# Editing a nanobody against a sigma factor region 4 domain protein

The surface covered by this nanobody was mostly helical, with nonpolar side chains bordered by charged and polar ones, and lay beside the target's N-terminal loop. The target was an RNA polymerase sigma factor 70 region 4 type 2 domain-containing protein from Sphingomonadaceae.

Target sequence: MTGIDEDPDRIRAAVAALPEPMRSVFRLHSADGLDYPTIGNRLGISVCEVERQLAAAIVEIGRTLSNAPDG

Starting nanobody (VHH, 123 residues): QLQLVESGGGLVQPGGSLRLSCEASGFLVSEADMGWYRQAPGKQRELVAFILSMGTPAYADSVKGRFTISRDNAKNTVYLQMNSLRPEDTAIYYCAKVVLIPRGGIIHLETYWGKGTPVTVSS

Here is the predicted structure of the unmutated complex.
């Protein structure tokens, strides 16, 4: 099974750089394992908005990791 | 077991269009988070388009409004429609399955991608 792609510190930094509500949605989903409806109830947003924010968060993390120089 | 086969790349003039295809095997695209990455010579691979298993897409700012990710679940295929192409879009384009795995308070990003399909945008 493949490709753990990134240093955990780089991933942590990229997540910390996310604007809200992307950061909260991403952490609740990916770190805490909550489903979309639960995230929506907690943040006061619709399930559709949770989906949009999660997809946007993943793209933004990808952009941040692409800009960071490797050692 | 997992395989992703990209096709549809080629040489195109600025302002032109291409549609990339990605045939998946070993898993169902309807149950996966899928993306398109690109890598230009001498640069890091970047995520340009993403679609959640529920069908919600997102795009990098550099391609927003010009690229559209979609899928055909019956054909187990993901597409990238690229319009208004620019020389800066020249890259090898890779289809990817993206998995986020929490482990010990750390999130791991696992990606599986194919061999890529080259796109050249040149006058």
């Amino acid at each position: 099974m493949t490709g753990i792609d990134e240093d955990p510190d780089r991933i942590r930094a990229a997540v910390a750089a996310l604007p809200e509500p992307m950061r909260s949605v991403f952490r609740l989903h990916s770190a805490d394992g909550l489903d979309y409806p639960t995230i929506g109830n907690r943040l006061g947003i619709s399930v559709c908005e949770v989906e949009r924010q999660l997809a946007a968060a993943i793209v933004e993390i990808g952009r941040t990791l692409s800009n960071a120089p490797d050692g | 077991q997992l395989q992703l086969v990209e096709s549809g790349g080629g040489l195109v003039q600025p302002g032109g269009s291409l549609r990339l295809s990605c045939e998946a095997s070993g898993f169902l695209v309807s149950e996966a988070d899928m993306g398109w990455y690109r890598q230009a010579p001498g640069k890091q691979r970047e995520l340009v388009a993403f679609i959640l298993s529920m069908g919600t897409p997102a795009y990098a700012d550099s391609v927003k409004g010009r690229f559209t990710i979609s899928r055909d679940n019956a054909k187990n295929t993901v597409y990238l429609q690229m319009n208004s192409l620019r020389p800066e879009d020249t890259a090898i384009y890779y289809c990817a399955k993206v998995v986020l795995i929490p482990r010990g308070g750390i999130i791991h990003l696992e990606t599986y991608w194919g061999k890529g399909t080259p796109v050249t945008v040149s006058s």

All structures and binding outcomes here came from prediction rather than experiment. Residues are numbered sequentially along each chain, not by an antibody scheme. Each round edited the running best, initially the starting design.

## Round 1: A58L

Predicted binding was weaker with A58L in CDR2. The alanine had rested against target A55, on a helix, whereas the leucine variant could not be placed reliably on the target. The site may have had too little room for a larger side chain.

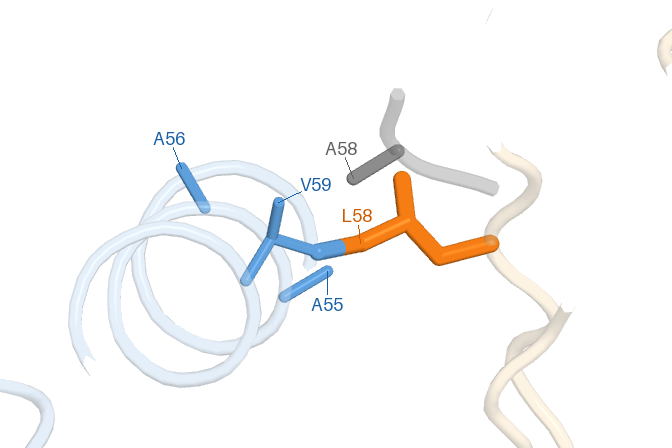
A58L beside target A55, A56 and V59, with the old side chain gray, the new one orange and target residues blue. Here and below, any dashes link polar atoms that lie close in one sampled model; the discussion ignores those that don't recur across predictions.

## Round 2: T111I

The CDR3 edit T111I left predicted affinity about the same and was not kept. Threonine had grazed T2 and G3 in the target's N-terminal loop, and isoleucine merely brushed G3 and I4. The extra hydrophobic surface apparently found little to cover.

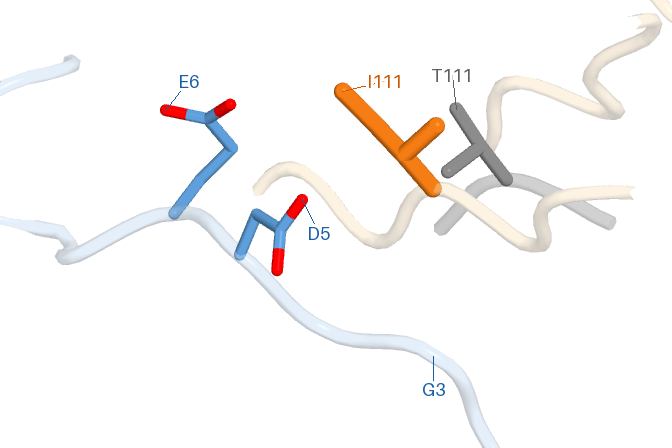
T111I with target G3, D5 and E6.

## Round 3: L109V

Shortening a CDR3 side chain with L109V made no clear difference to predicted binding. Valine retained leucine's contact with target I11 and added packing and a backbone hydrogen bond with target E6, while binder Q44 lost target S66. These changes may have offset one another. Leucine stayed.

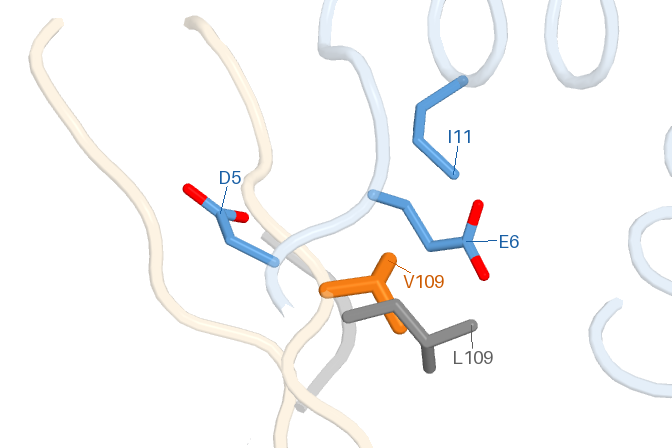
L109V with target D5, E6 and I11.

## Round 4: E110K

Predicted affinity held steady after the CDR3 charge reversal E110K. Glutamate had only skimmed target I4 and D5; lysine packed against G3 and D5 and formed a salt bridge with the latter. Binder F50 lost target A55, however, possibly cancelling the benefit. The starting design remained the running best.

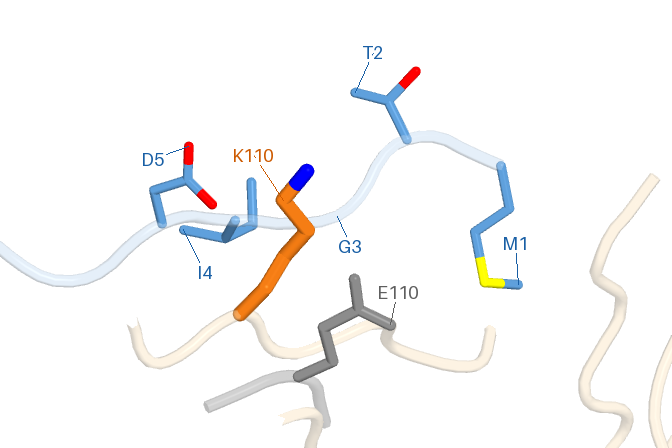
E110K alongside target M1 through D5.

## Round 5: L100F

With L100F in CDR3, predicted affinity rose sharply, and the variant became the running best. Like leucine, phenylalanine lay against target F26 and I58, so its broad aromatic ring probably filled the same hydrophobic patch more completely. Elsewhere, binder A58 gained contact with target V59, and binder I107 lost target S30.

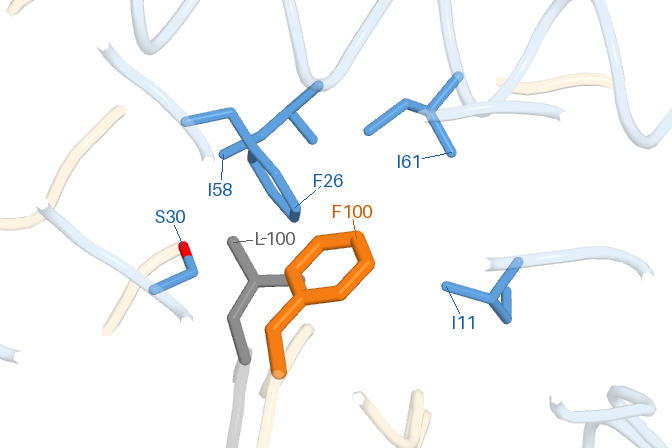
L100F among target I11, F26, S30, I58 and I61.

## Round 6: L52V

L52V in CDR2 was predicted to impair binding severely and was discarded. Leucine had spanned target E51, L54 and A55, but the shorter valine reached only L54 and A55. Binder L47 also lost target I58, among other shifts. Leucine's reach seemed important for seating CDR2 against this helix.

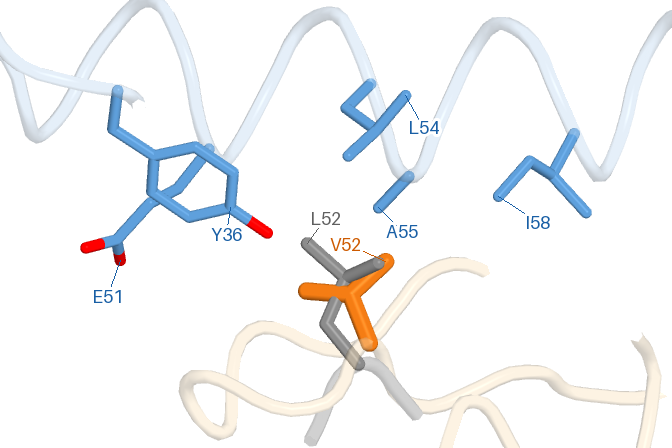
L52V with target Y36, E51, L54, A55 and I58.

## Round 7: L52P

The L52P variant was predicted to bind much more weakly than the running best. It yielded no dependable model of the complex. Proline lacks leucine's reach toward target E51, L54 and A55, and it also constrains the backbone; either property could have contributed.

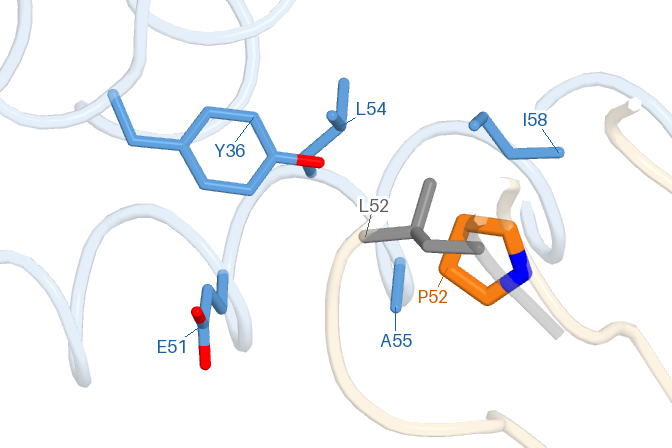
L52P with target Y36, E51, L54, A55 and I58.

## Round 8: L52H

Predicted affinity fell steeply with L52H, and the binder's placement was again uncertain. A flat, polar imidazole is a poor substitute for a branched hydrocarbon. Together, the substitutions suggested that this site needed both the shape and the nonpolar character of leucine, which was retained.

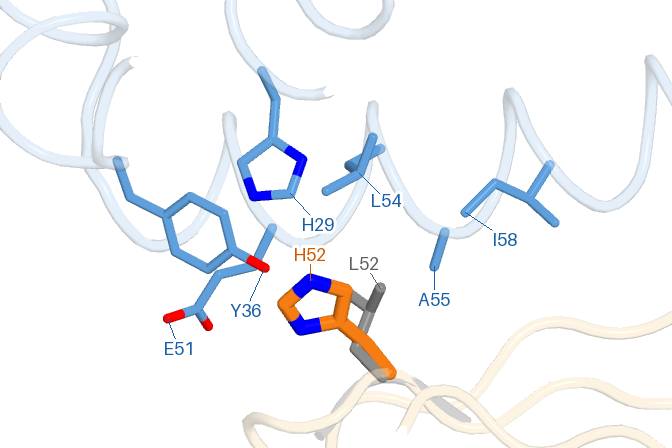
L52H, laid onto the earlier design's pose, with target H29, Y36, E51, L54, A55 and I58.

## Round 9: T111S

T111S had little effect on predicted binding and was not carried forward. In the running best, threonine made a backbone-to-backbone hydrogen bond with target G3; serine paired with both G3 and I4, while binder M54 lost target E51. Such main-chain pairing presumably had little need of threonine's methyl group.

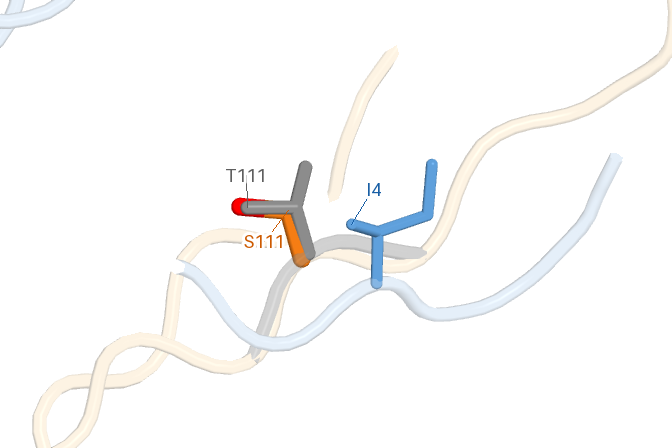
T111S beside target I4.

## Round 10: A58K

Predicted binding was far weaker after A58K, so alanine stayed. Its methyl group had nestled against target A55 and V59, whereas the lysine variant had no trustworthy bound arrangement. A long, charged side chain was probably hard to accommodate at this close nonpolar contact.

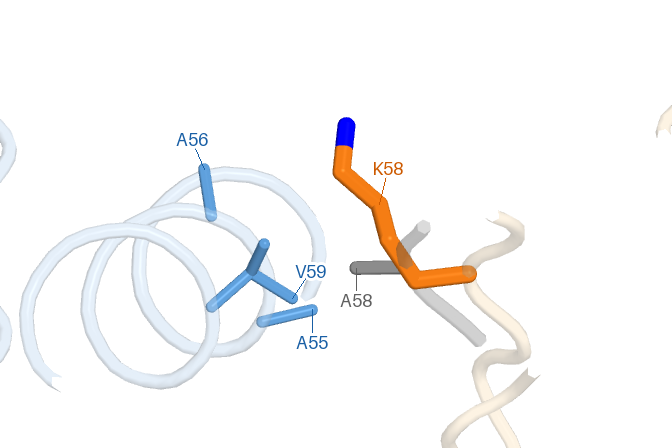
A58K with target A55, A56 and V59.

## Round 11: T56I

The CDR2 edit T56I greatly lowered predicted affinity and was dropped. Threonine had hydrogen-bonded to target E51 and packed against E51 and R52. Isoleucine, which has no hydroxyl, kept only the E51 packing. Binder L52 also lost target E51, and binder Y112 lost target M1. The hydrogen bond likely helped to position CDR2.

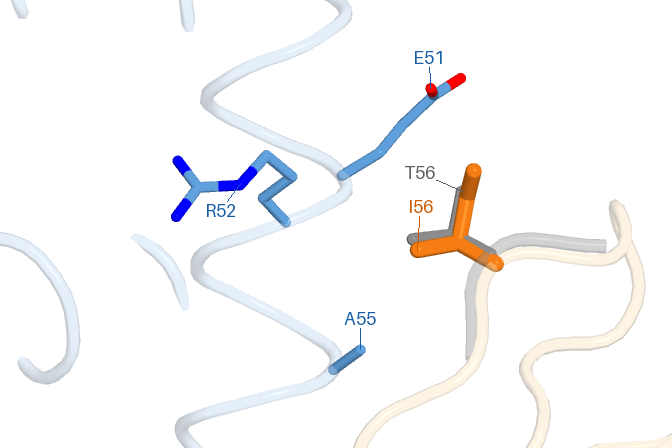
T56I with target E51, R52 and A55.

## Round 12: P102T

The P102T variant was predicted to bind about as tightly as the running best. This CDR3 proline had leaned on target A31, whereas threonine hydrogen-bonded to the backbone of target S30. The exchange of packing for a polar contact appeared even, and proline remained.

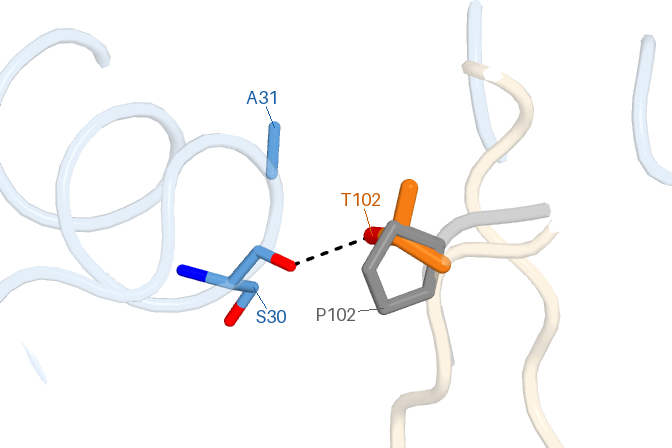
P102T beside target S30 and A31.

## Round 13: E110R

E110R was predicted to improve binding and joined L100F in the running best. Glutamate had made no lasting contact, but arginine packed against target G3 and formed a salt bridge with target D5. Binder R45 also gained a backbone hydrogen bond to target S66.

Charge alone seemed insufficient, since lysine had made the same bridge without net benefit. Arginine's broader guanidinium group may have fitted better, although lysine had been tested before L100F was present.

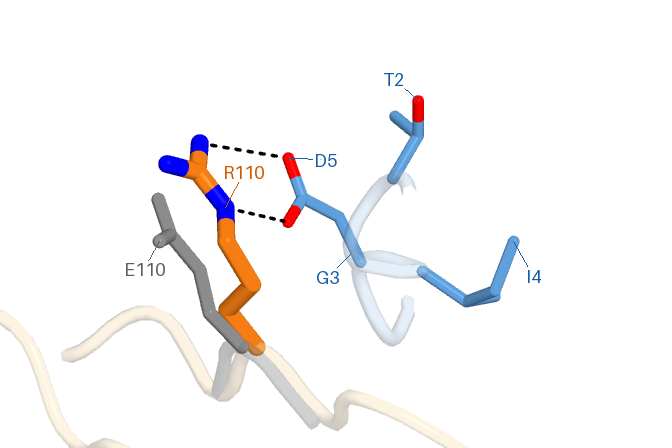
E110R alongside target T2, G3, I4 and D5.

## Round 14: A58W

A58W caused a large fall in predicted affinity and was rejected. Tryptophan kept alanine's contact with target V59 but lost A55. Binder F100 gained target I61, while binder L2 and R45 lost their links to target M1 and S66, respectively. As with leucine and lysine, excess bulk was the likeliest cause.

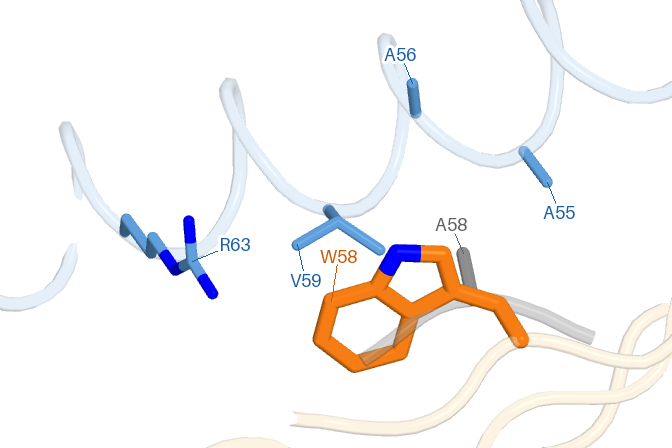
A58W with target A55, A56, V59 and R63.

## Round 15: F100S

With F100S, predicted binding became much weaker. Serine gave up the ring's packing against target F26 and I58 and instead hydrogen-bonded to target S30. Binder P102 and I107 gained contacts nearby, while binder H108 lost target P8. The new interactions apparently could not replace hydrophobic burial, and phenylalanine was kept.

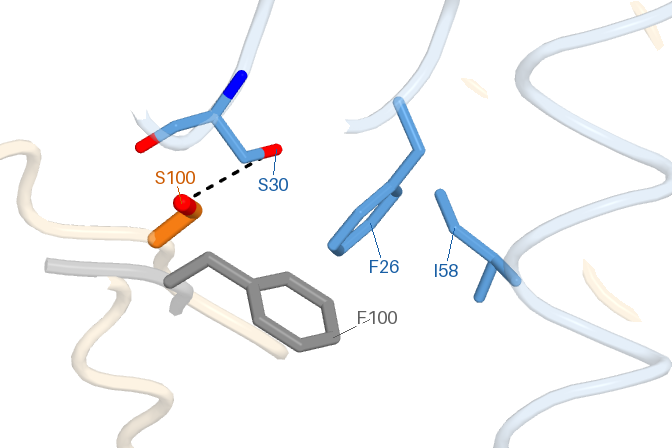
F100S with target F26, S30 and I58.

## Round 16: M54S

The M54S variant was predicted to bind more tightly and became the running best. This CDR2 methionine had packed against target Y36, whereas serine scarcely reached Y36 or E51. The contacts did not explain the gain, though a small polar residue may suit an interface edge better than a long, flexible one.

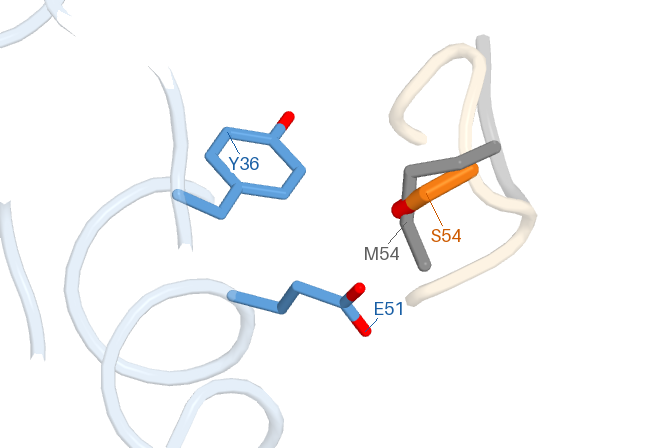
M54S beside target Y36 and E51.

## Round 17: I106L

Predicted affinity was essentially unchanged by I106L in CDR3. Both isomers rested on target P8, suggesting that this nonpolar contact was insensitive to where the side chain branched. Isoleucine was retained.

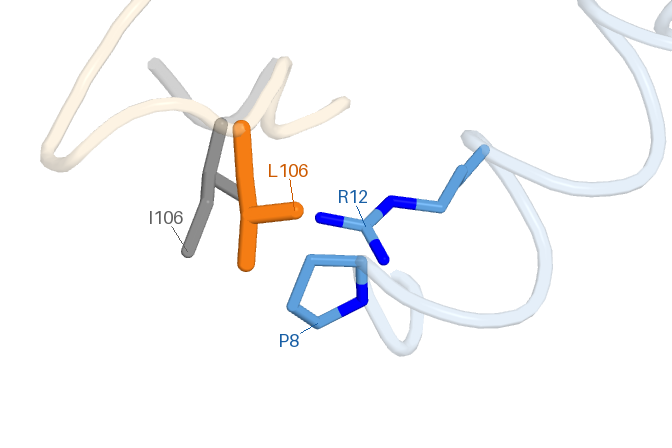
I106L beside target P8 and R12.

## Round 18: T111F

T111F was predicted to impair binding greatly and was set aside. The backbone hydrogen bond with target I4 survived, but binder I106, L109 and W113 lost their packing against target P8, E6 and I4, respectively. Binder F100 and P102 gained contacts around target S30. Because serine and isoleucine had been tolerated earlier, the bulkier ring may have displaced CDR3.

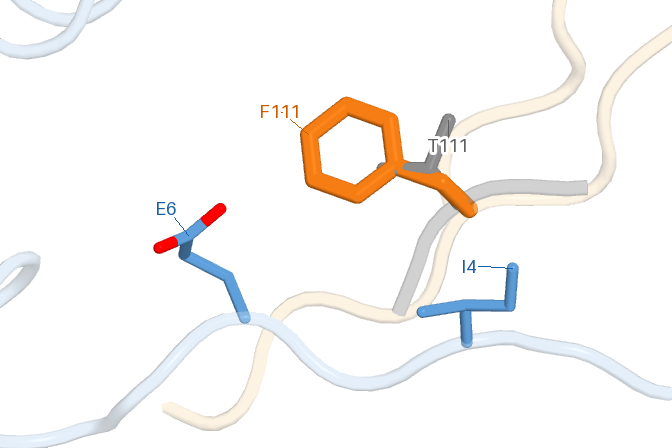
T111F with target I4 and E6.

## Round 19: R110N

Predicted affinity fell with R110N, and arginine stayed. The shorter, neutral asparagine made only glancing contact with target I4 and D5, giving up the G3 packing and the D5 salt bridge. Binder F50 gained target A55, while binder L2 lost target M1. The result was consistent with arginine contributing through both charge and shape.

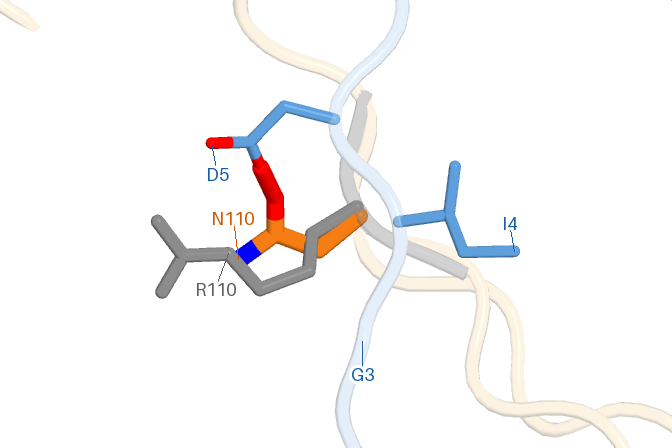
R110N with target G3, I4 and D5.

## The final design: M54S+L100F+E110R

The best design overall carried M54S+L100F+E110R and was predicted to bind far more tightly than the start, with a confidently modelled interface.

Final sequence: QLQLVESGGGLVQPGGSLRLSCEASGFLVSEADMGWYRQAPGKQRELVAFILSSGTPAYADSVKGRFTISRDNAKNTVYLQMNSLRPEDTAIYYCAKVVFIPRGGIIHLRTYWGKGTPVTVSS

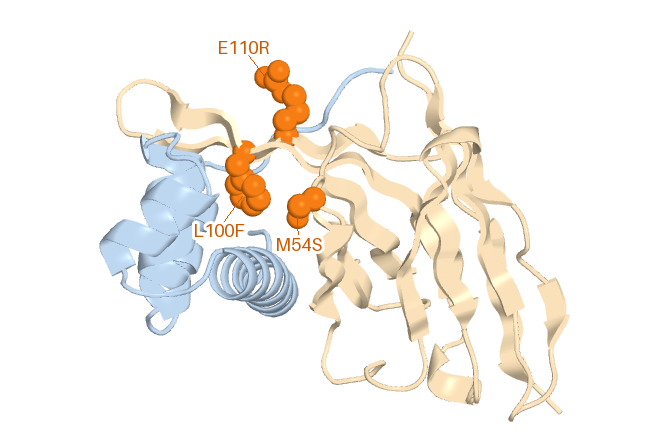
The whole final complex, with the target pale blue, the binder pale orange and the side chains changed by M54S+L100F+E110R as orange spheres.

## What this target wants from a binder

On the target's helices, the predictions favored closely fitted nonpolar side chains: phenylalanine at binder position 100 against target F26 and I58, leucine at 52 across target E51, L54 and A55, and a small alanine at 58 against target A55. Binder L47, F50, I106, I107 and L109 extended this hydrophobic surface. At its polar margin, the preferred binder residues were threonine at 56, hydrogen-bonded to target E51, and serine rather than methionine at 54.

Along the target's N-terminal loop, the predictions favored arginine at binder position 110 opposite target D5, flanked by backbone pairing of binder L109 and T111 with target E6 and I4. Binder positions 102, 106, 109 and 111 tolerated modest substitutions. The changes to avoid, by these predictions, were enlarging residue 58, replacing leucine 52, exchanging threonine 56 for a nonpolar residue, making 100 small and polar, and placing a bulky ring at 111.